# Mutating a minibinder against a bacterial response regulatory domain

The starting design is a helical minibinder of 67 residues, set against a largely helical surface of a bacterial response regulatory domain-containing protein. All structures and outcomes here come from computation, not measurement.

Target sequence: MAASTKKILLVEDDRFLRRACEASLRQRGFTVVPAMDGEEGLRLARSETPDLILLDLLMPRLPGIEVLRALKADGATKNIPVLVLSNSSREQDVAEVMELGAVDYWVKANLSLKELSERVVRLLGG

Starting binder: SEEELRKKNGFSPEELYKYYKKFAKENGYGDLSEDELIDKAVSFNLSIQDKKFDTLEEMEEEFAKFL

Backbone model:
């Protein structure tokens, strides 16, 4: 029911940003499961069944766009909302991400930690 | 000056970390491991969420107190 804490899977390879986002979101009362790369992100999305996935596009080895594609192709994870965080503001990147089924695309360079956590609270109704 | 200090302290986390890392390296804190610097920078960012600084030097002086 609605009494449980919302769980966020944060897929981000940059240690500072990952830890900073994690700390900010936890301060807002969320449970945060960090993933350091896309393969870990895919595994944890299935095993943790989060309420929201925050997904970075630029990661080594397995690009975030391929992670998004895999999430939306797998029946176990396709209904989990995915919010993409990226440094790119190119319309092509945004369009591709939205076509694949992400719920939104946020440009990291335009957001403070406070703004990011506030938007997540609004998105999750919290 | 830096675009009126990024429209009065709306720096992204990545921008802030660049300033913290540069400051630490230039001011004798280069011996901190990256994990240590990150932990201090995260703690500082959380502590200042509602604060505004007029200059980069002010922000760096407050960060130095965390080091």
């Amino acid at each position: 029911m609605a009494a449980s804490t919302k769980k966020i899977l944060l897929v981000e390879d940059d240690r500072f940003l990952r830890r900073a986002c994690e700390a900010s979101l936890r301060q807002r009362g969320f449970t945060v499961v960090p993933a350091m790369d896309g393969e870990e992100g895919l595994r944890l999305a299935r095993s943790e069944t989060p309420d929201l996935i925050l997904l970075d596009l630029l990661m080594p080895r397995l690009p975030g766009i391929e992670v998004l594609r895999a999430l939306k192709a797998d029946g176990a994870t396709k209904n989990i909302p995915v919010l993409v965080l990226s440094n790119s503001s190119r319309e092509q990147d945004v369009a591709e991400v939205m076509e694949l089924g992400a719920v939104d695309y946020w440009v990291k360079a335009n957001l403070s930690l406070k703004e990011l956590s506030e938007r997540v609270v609004r998105l999750l109704g919290g | 000056s830096e675009e009126e200090l990024r429209k009065k302290n709306g720096f992204s986390p990545e921008e802030l970390y660049k300033y913290y890392k540069k400051f630490a390296k230039e001011n004798g804190y280069g011996d901190l491991s990256e994990d240590e610097l990150i932990d201090k920078a995260v703690s500082f960012n959380l502590s200042i969420q509602d604060k505004k600084f007029d200059t980069l030097e002010e922000m760096e002086e407050e960060f130095a107190k965390f080091l």

The binder's third helix supplies most of the interface. Its Ile38, Ala41 and Val42 gather around target Phe16, while Glu34 rests against target Arg15. Asp35 forms salt bridges with target Arg15 and Arg19, and Asp39 also pairs with the latter. Farther along, binder Leu46 covers target Ala23 and Ser24. In the following loop, Gln49 hydrogen-bonds to target Gln27 and Asp50 pairs with target Lys114.

From the binder's second helix, Tyr17 meets target Phe16, and Pro13 and Glu14 meet target Leu17. Just before that helix, Ser12 lies against target Ala109.

## Design 1: Glu34Asn, Asp50Asn

Asparagine in place of both Glu34 and Asp50 gives a predicted loss. Binder Glu34 lay against target Arg15 and Asp50 paired with target Lys114, but the mutant cannot be placed reliably. Removing negative charge beside basic residues is a plausible cause. The starting design stays.

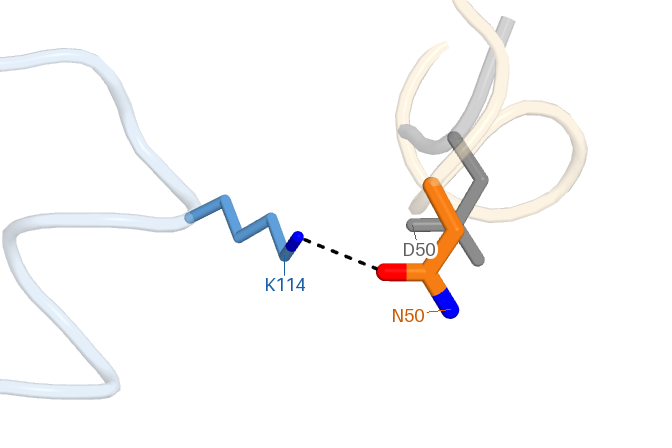
Asparagine in place of Asp50 near target Lys114, with the old side chain gray, the new one orange and the target's residues blue. These views use one predicted model apiece and draw its polar contacts as dashes; some don't hold up in repeat predictions, and the text doesn't count them.

## Design 2: Pro13Ala, Asn45Met

With alanine in place of Pro13 and methionine in place of Asn45, the modelled interface improves. The proline touched target Leu17, Ser112 and Leu113, while the asparagine only grazed target Phe16 and Leu113. Both new residues pack against that last pair, suggesting better coverage of a hydrophobic patch. The mutations are carried forward together.

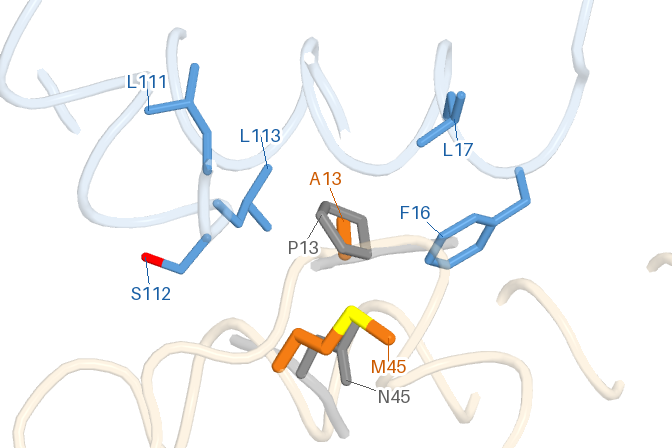
Alanine in place of Pro13 and methionine in place of Asn45, near target Phe16 and Leu113.

## Design 3: Ser12Gly, Ala13Lys, Leu46Lys

Glycine in place of Ser12, with lysine in place of both Ala13 and Leu46, is expected to make a much weaker binder than design 2. The replaced residues contacted target Ala109, the Phe16 patch, and Ala23 and Ser24, respectively. No dependable pose emerges, perhaps because long, charged lysines suit those packing sites poorly.

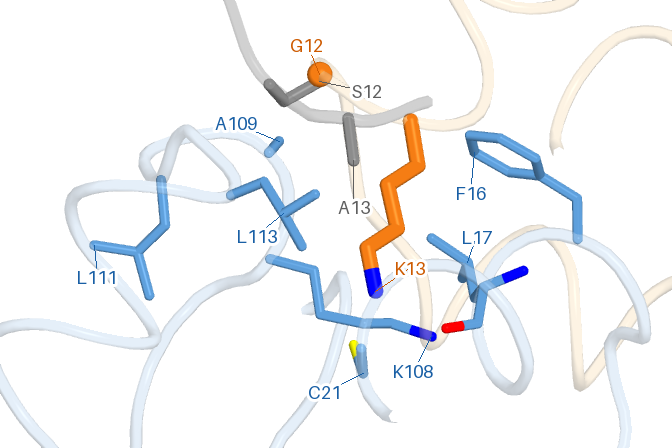
Lysine in place of Ala13 and glycine in place of Ser12, overlaid on the earlier pose near target Phe16, Ala109 and Leu113.

## Design 4: Phe11Leu, Ala41Gly, Met45Phe

Leucine in place of Phe11, glycine in place of Ala41 and phenylalanine in place of Met45 are predicted to destabilize the complex. Binder Phe45 keeps target Leu113 but loses target Phe16, as does binder Ala13. A rigid ring may fit less well than flexible methionine, and glycine may loosen the helix.

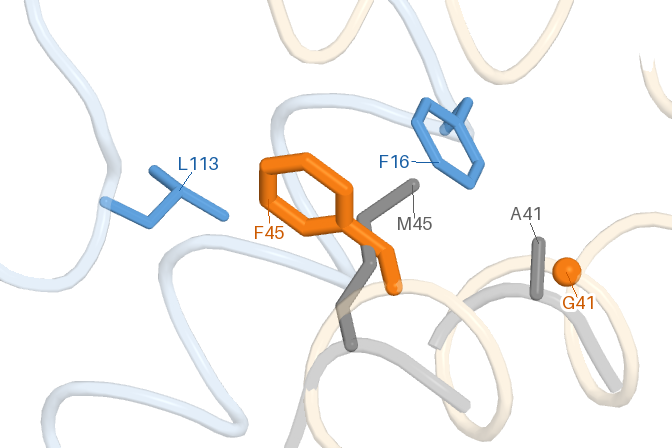
Phenylalanine in place of Met45 and glycine in place of Ala41, near target Phe16 and Leu113.

## Design 5: Tyr17Arg, Gln49Arg

Arginine in place of both Tyr17 and Gln49 brings a large predicted loss. The tyrosine lay against target Phe16 and the glutamine bonded to target Gln27; the new contacts are uncertain. Lost aromatic packing and added positive charge near target Lys114 could both contribute.

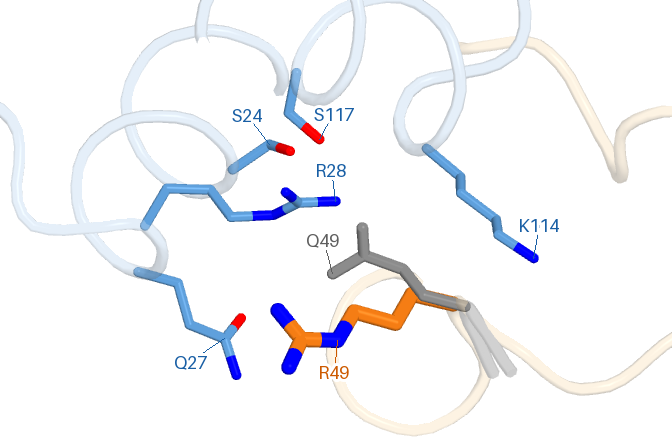
Arginine in place of Gln49, near target Gln27, Arg28 and Lys114.

## Design 6: Phe11Trp, Ser12Tyr, Asp35Asn

With tryptophan in place of Phe11, tyrosine in place of Ser12 and asparagine in place of Asp35, the modelled interface deteriorates. The tryptophan engages target Ala109, Asn110 and Leu111, where the phenylalanine made little contact. However, binder Asn35 offers target Arg15 and Arg19 hydrogen bonds instead of salt bridges, which may outweigh the extra packing.

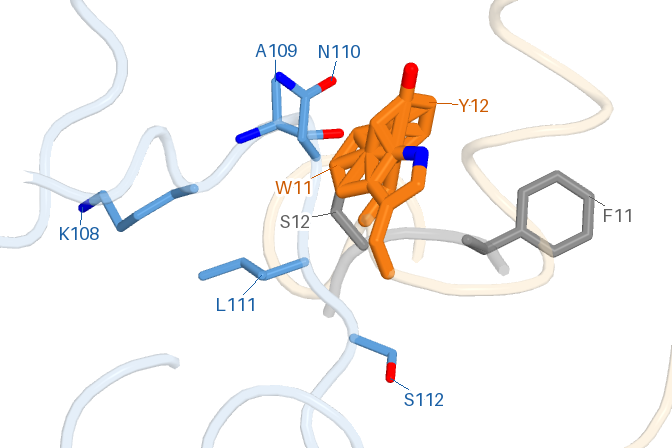
Tryptophan in place of Phe11 and tyrosine in place of Ser12, near target Ala109, Asn110 and Leu111.

## Design 7: Ser47Ala

Alanine in place of Ser47 leaves predicted binding about the same. Neither side chain keeps contact with the target, although binder Val42 picks up target Arg19. Design 2 remains the best design so far.

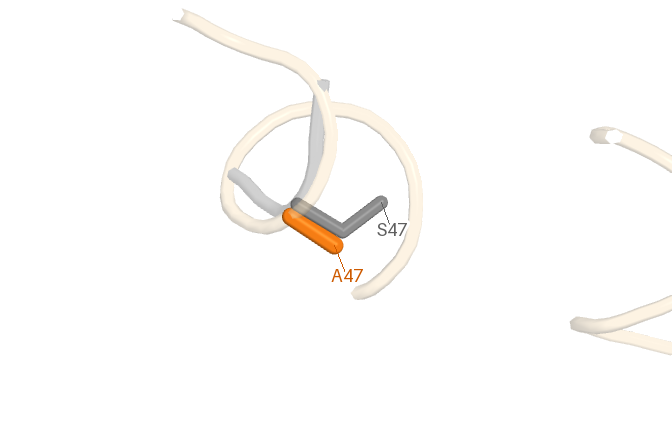
Alanine in place of Ser47, with no target residue close enough to draw.

## Design 8: Glu61Lys

Lysine in place of Glu61 makes no appreciable predicted difference and is not kept. This position in the binder's fourth helix stays off the interface with either charge.

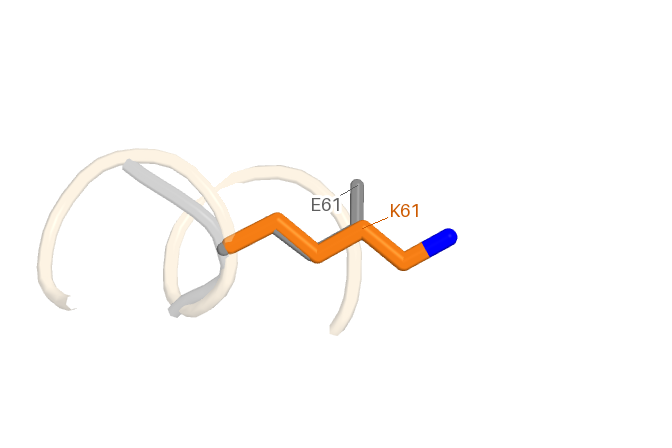
Lysine in place of Glu61, with no target residue nearby.

## Design 9: Glu14Leu

Leucine in place of Glu14 is predicted to stabilize the complex. The glutamate touched target Leu17, whereas the leucine settles against target Phe16 and Lys108, plausibly a better match for the ring and the lysine's hydrocarbon stem. Binder Ser12 and Ala13 gain hydrogen bonds to the target backbone at Ala109 and Leu111, though binder Gln49 loses its bond to target Gln27. This becomes the best design so far.

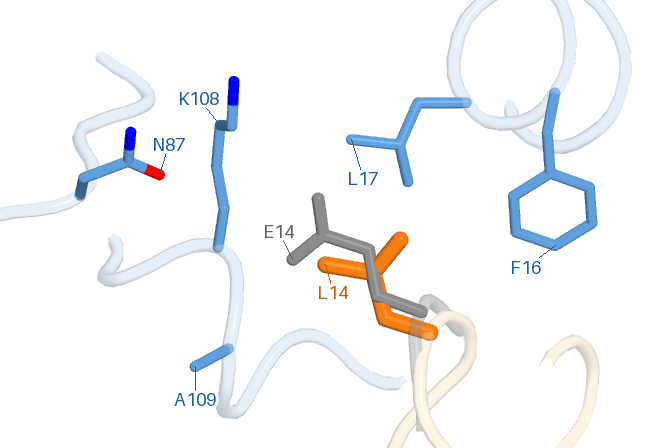
Leucine in place of Glu14, near target Phe16, Leu17 and Lys108.

## Design 10: Glu34Gln

Glutamine in place of Glu34 causes a large predicted loss. In design 9 the glutamate forms a salt bridge with target Arg15; glutamine holds no lasting contact, and binder Leu14 also leaves target Lys108. Since the two side chains are similar in size, charge is probably what matters.

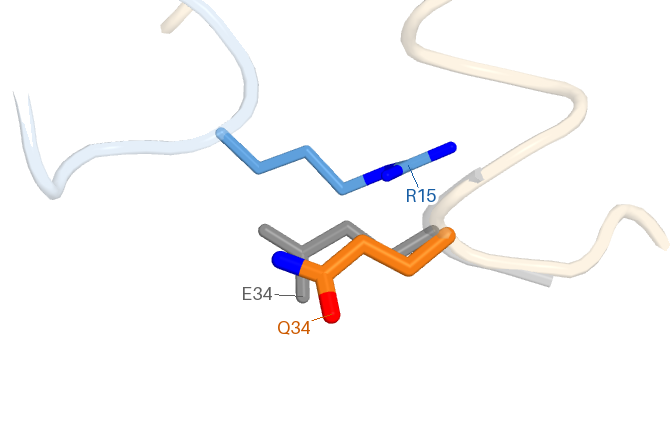
Glutamine in place of Glu34, near target Arg15.

## Design 11: Lys18Glu, Asp31Gly, Glu60Asn

Glutamate in place of Lys18, glycine in place of Asp31 and asparagine in place of Glu60 yield a predicted gain. None of these positions touches the target consistently, before or after, so contacts do not explain the result. All three mutations enter the best design so far.

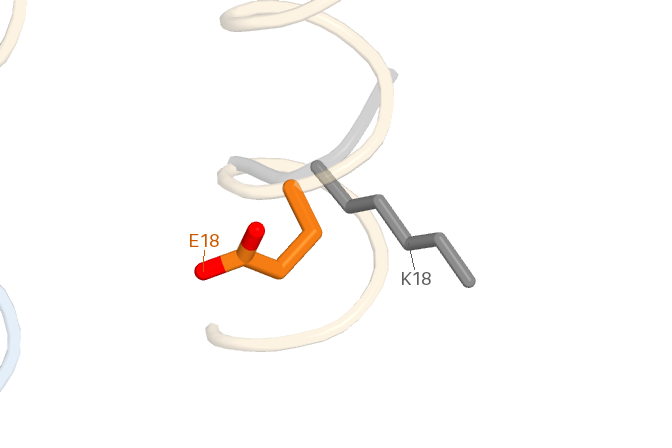
Glutamate in place of Lys18, with no target residue in range.

## Design 12: Val42Glu

With glutamate in place of Val42, the design is expected to be a far weaker binder. Valine nestled against target Phe16 and Ala20, and the mutant has no trustworthy placement. Burying a carboxylate against those nonpolar residues is probably costly, even with target Arg19 nearby.

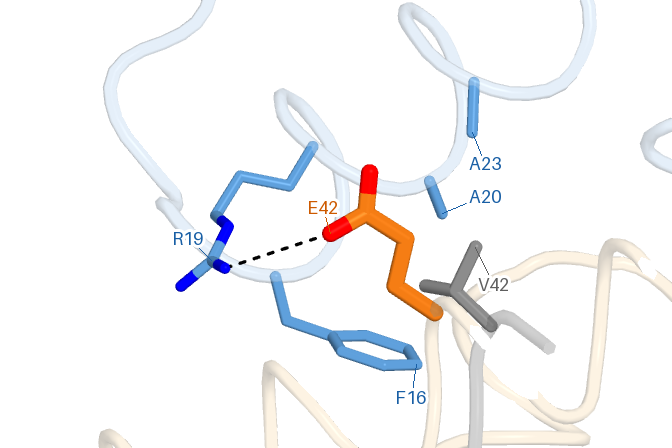
Glutamate in place of Val42, near target Phe16, Arg19 and Ala20.

## Design 13: Val42Ile, Ser43Pro

Isoleucine in place of Val42 and proline in place of Ser43 make the modelled interface deteriorate sharply. Binder position 42 trades target Phe16 for Arg19, and binder Glu34 loses its salt bridge. Proline makes no steady contact but may distort the third helix, so the larger isoleucine cannot be blamed alone.

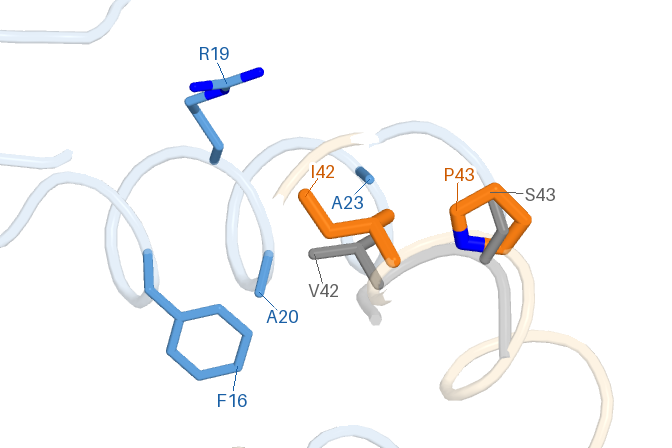
Isoleucine in place of Val42 and proline in place of Ser43, near target Phe16, Arg19 and Ala20.

## Design 14: Leu14Met, Leu46Tyr

Methionine in place of Leu14 and tyrosine in place of Leu46 are predicted to destabilize the complex greatly. The methionine keeps target Phe16 but exchanges target Lys108 for Leu17. The tyrosine keeps target Ser24 but shifts from target Ala23 to Gln27, perhaps because its ring is too bulky for leucine's site.

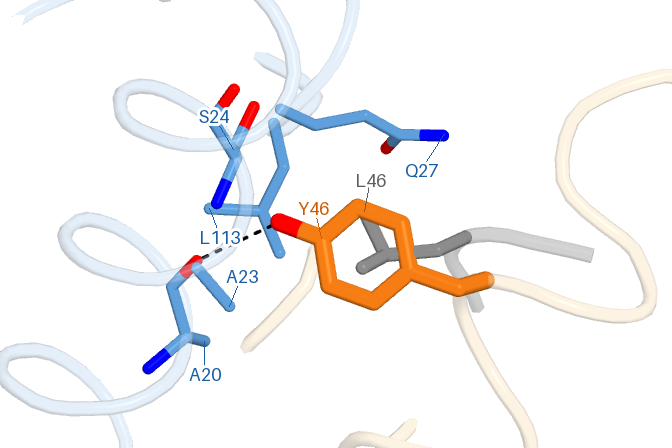
Tyrosine in place of Leu46, near target Ala23, Ser24 and Gln27.

## Design 15: Leu14Met, Ile38Lys, Gln49Asn

Methionine in place of Leu14, lysine in place of Ile38 and asparagine in place of Gln49 produce a large predicted loss. The pose is unresolved. The isoleucine sat among target Arg15, Phe16 and Arg19, where lysine would probably be repelled, though the other mutations may also contribute.

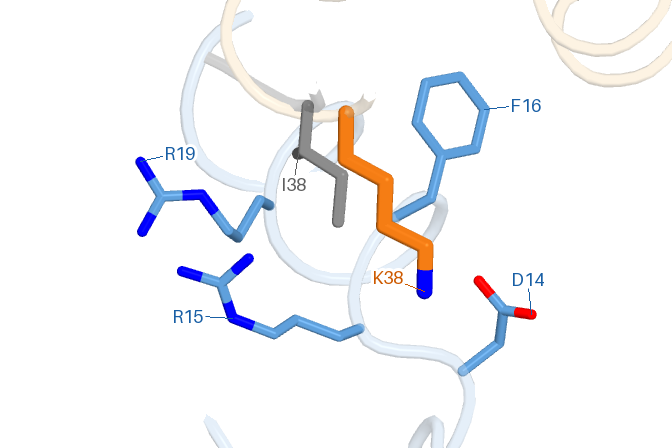
Lysine in place of Ile38, near target Arg15, Phe16 and Arg19.

## Design 16: Ser43Pro, Gln49Glu, Leu56Phe

Proline in place of Ser43, glutamate in place of Gln49 and phenylalanine in place of Leu56 are expected to give a much weaker binder. The glutamate retains target Lys114 and adds a salt bridge to target Arg28, but binder Val42 loses target Phe16 and binder Leu14 loses target Lys108. Helix distortion by proline is again a possible cause.

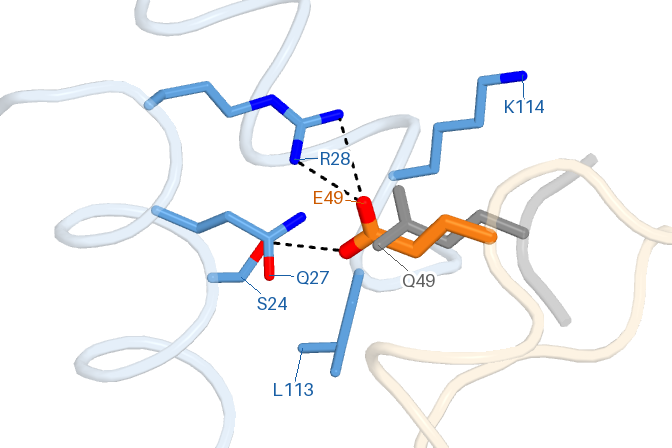
Glutamate in place of Gln49, near target Ser24, Arg28 and Lys114.

## Design 17: Ile38Phe

Phenylalanine in place of Ile38 is predicted to destabilize the complex severely. No reliable arrangement replaces the isoleucine's packing against target Arg15, Phe16 and Arg19. Both side chains are hydrophobic, which suggests that this site also selects for size and shape.

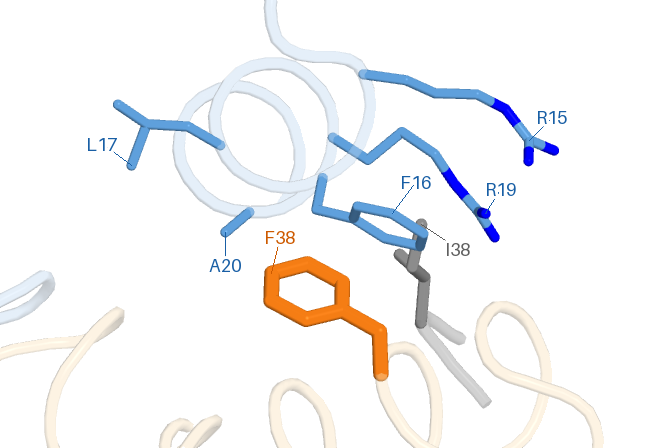
Phenylalanine in place of Ile38, near target Arg15, Phe16 and Arg19.

## Design 18: Leu14Thr, Gln49Glu, Glu61Lys

Threonine in place of Leu14, glutamate in place of Gln49 and lysine in place of Glu61 amount to a predicted loss. The shorter threonine only brushes target Phe16 and Leu17, and binder Ser12 releases target Ala109 and Asn110. These losses may outweigh the glutamate's new bonds to target Gln27, Arg28 and Lys114.

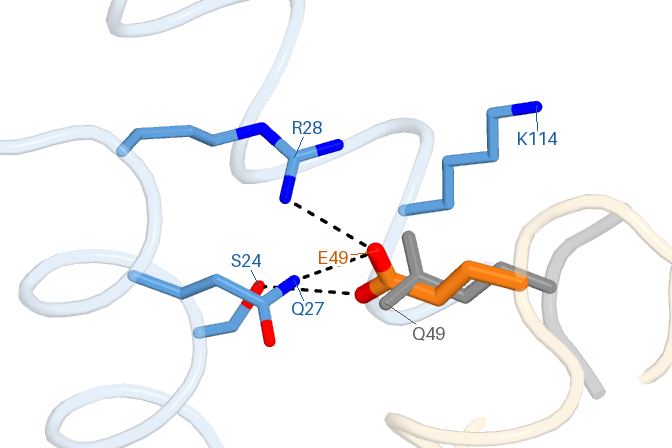
Glutamate in place of Gln49, near target Gln27, Arg28 and Lys114.

## The final design

Design 11 is the best overall, with a large predicted gain over the start. It carries alanine in place of Pro13, leucine in place of Glu14, glutamate in place of Lys18, glycine in place of Asp31, methionine in place of Asn45 and asparagine in place of Glu60.

Final binder: SEEELRKKNGFSALELYEYYKKFAKENGYGGLSEDELIDKAVSFMLSIQDKKFDTLEEMNEEFAKFL

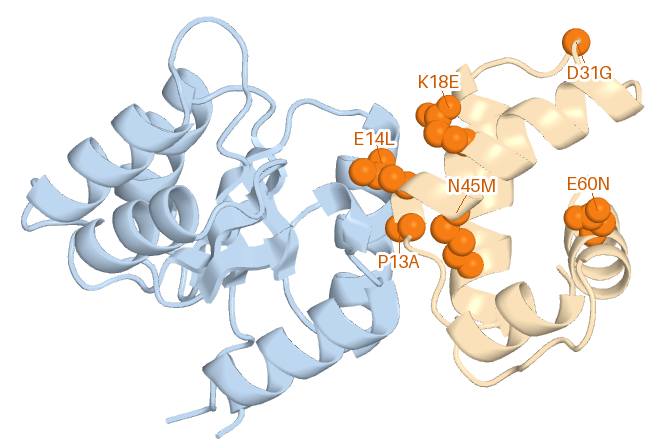
The final complex, with the target pale blue, the binder pale orange and side chains that differ from the start as orange spheres.

## What this target wants from a binder

The predictions favor hydrophobic packing around target Phe16, supplied by binder Ala13, Leu14, Tyr17, Ile38, Val42 and Met45, with Leu46 covering target Ala23 and Ser24. Branched aliphatic side chains appear to suit binder positions 14, 38 and 42, while small alanine at 13 and flexible methionine at 45 are supported only as a pair.

Around that patch, the models favor acids facing basic residues: binder Glu34, Asp35 and Asp39 opposite target Arg15 and Arg19, and binder Asp50 opposite target Lys114. Only the charge at position 34 is tested on its own among these.

The predictions argue against neutralizing that acid, burying a charge at binder position 42 or putting an aromatic ring at 38. Less directly, they disfavor positive charges at the interface, proline in the third helix, and extra peripheral contacts that come at the expense of central packing or salt bridges.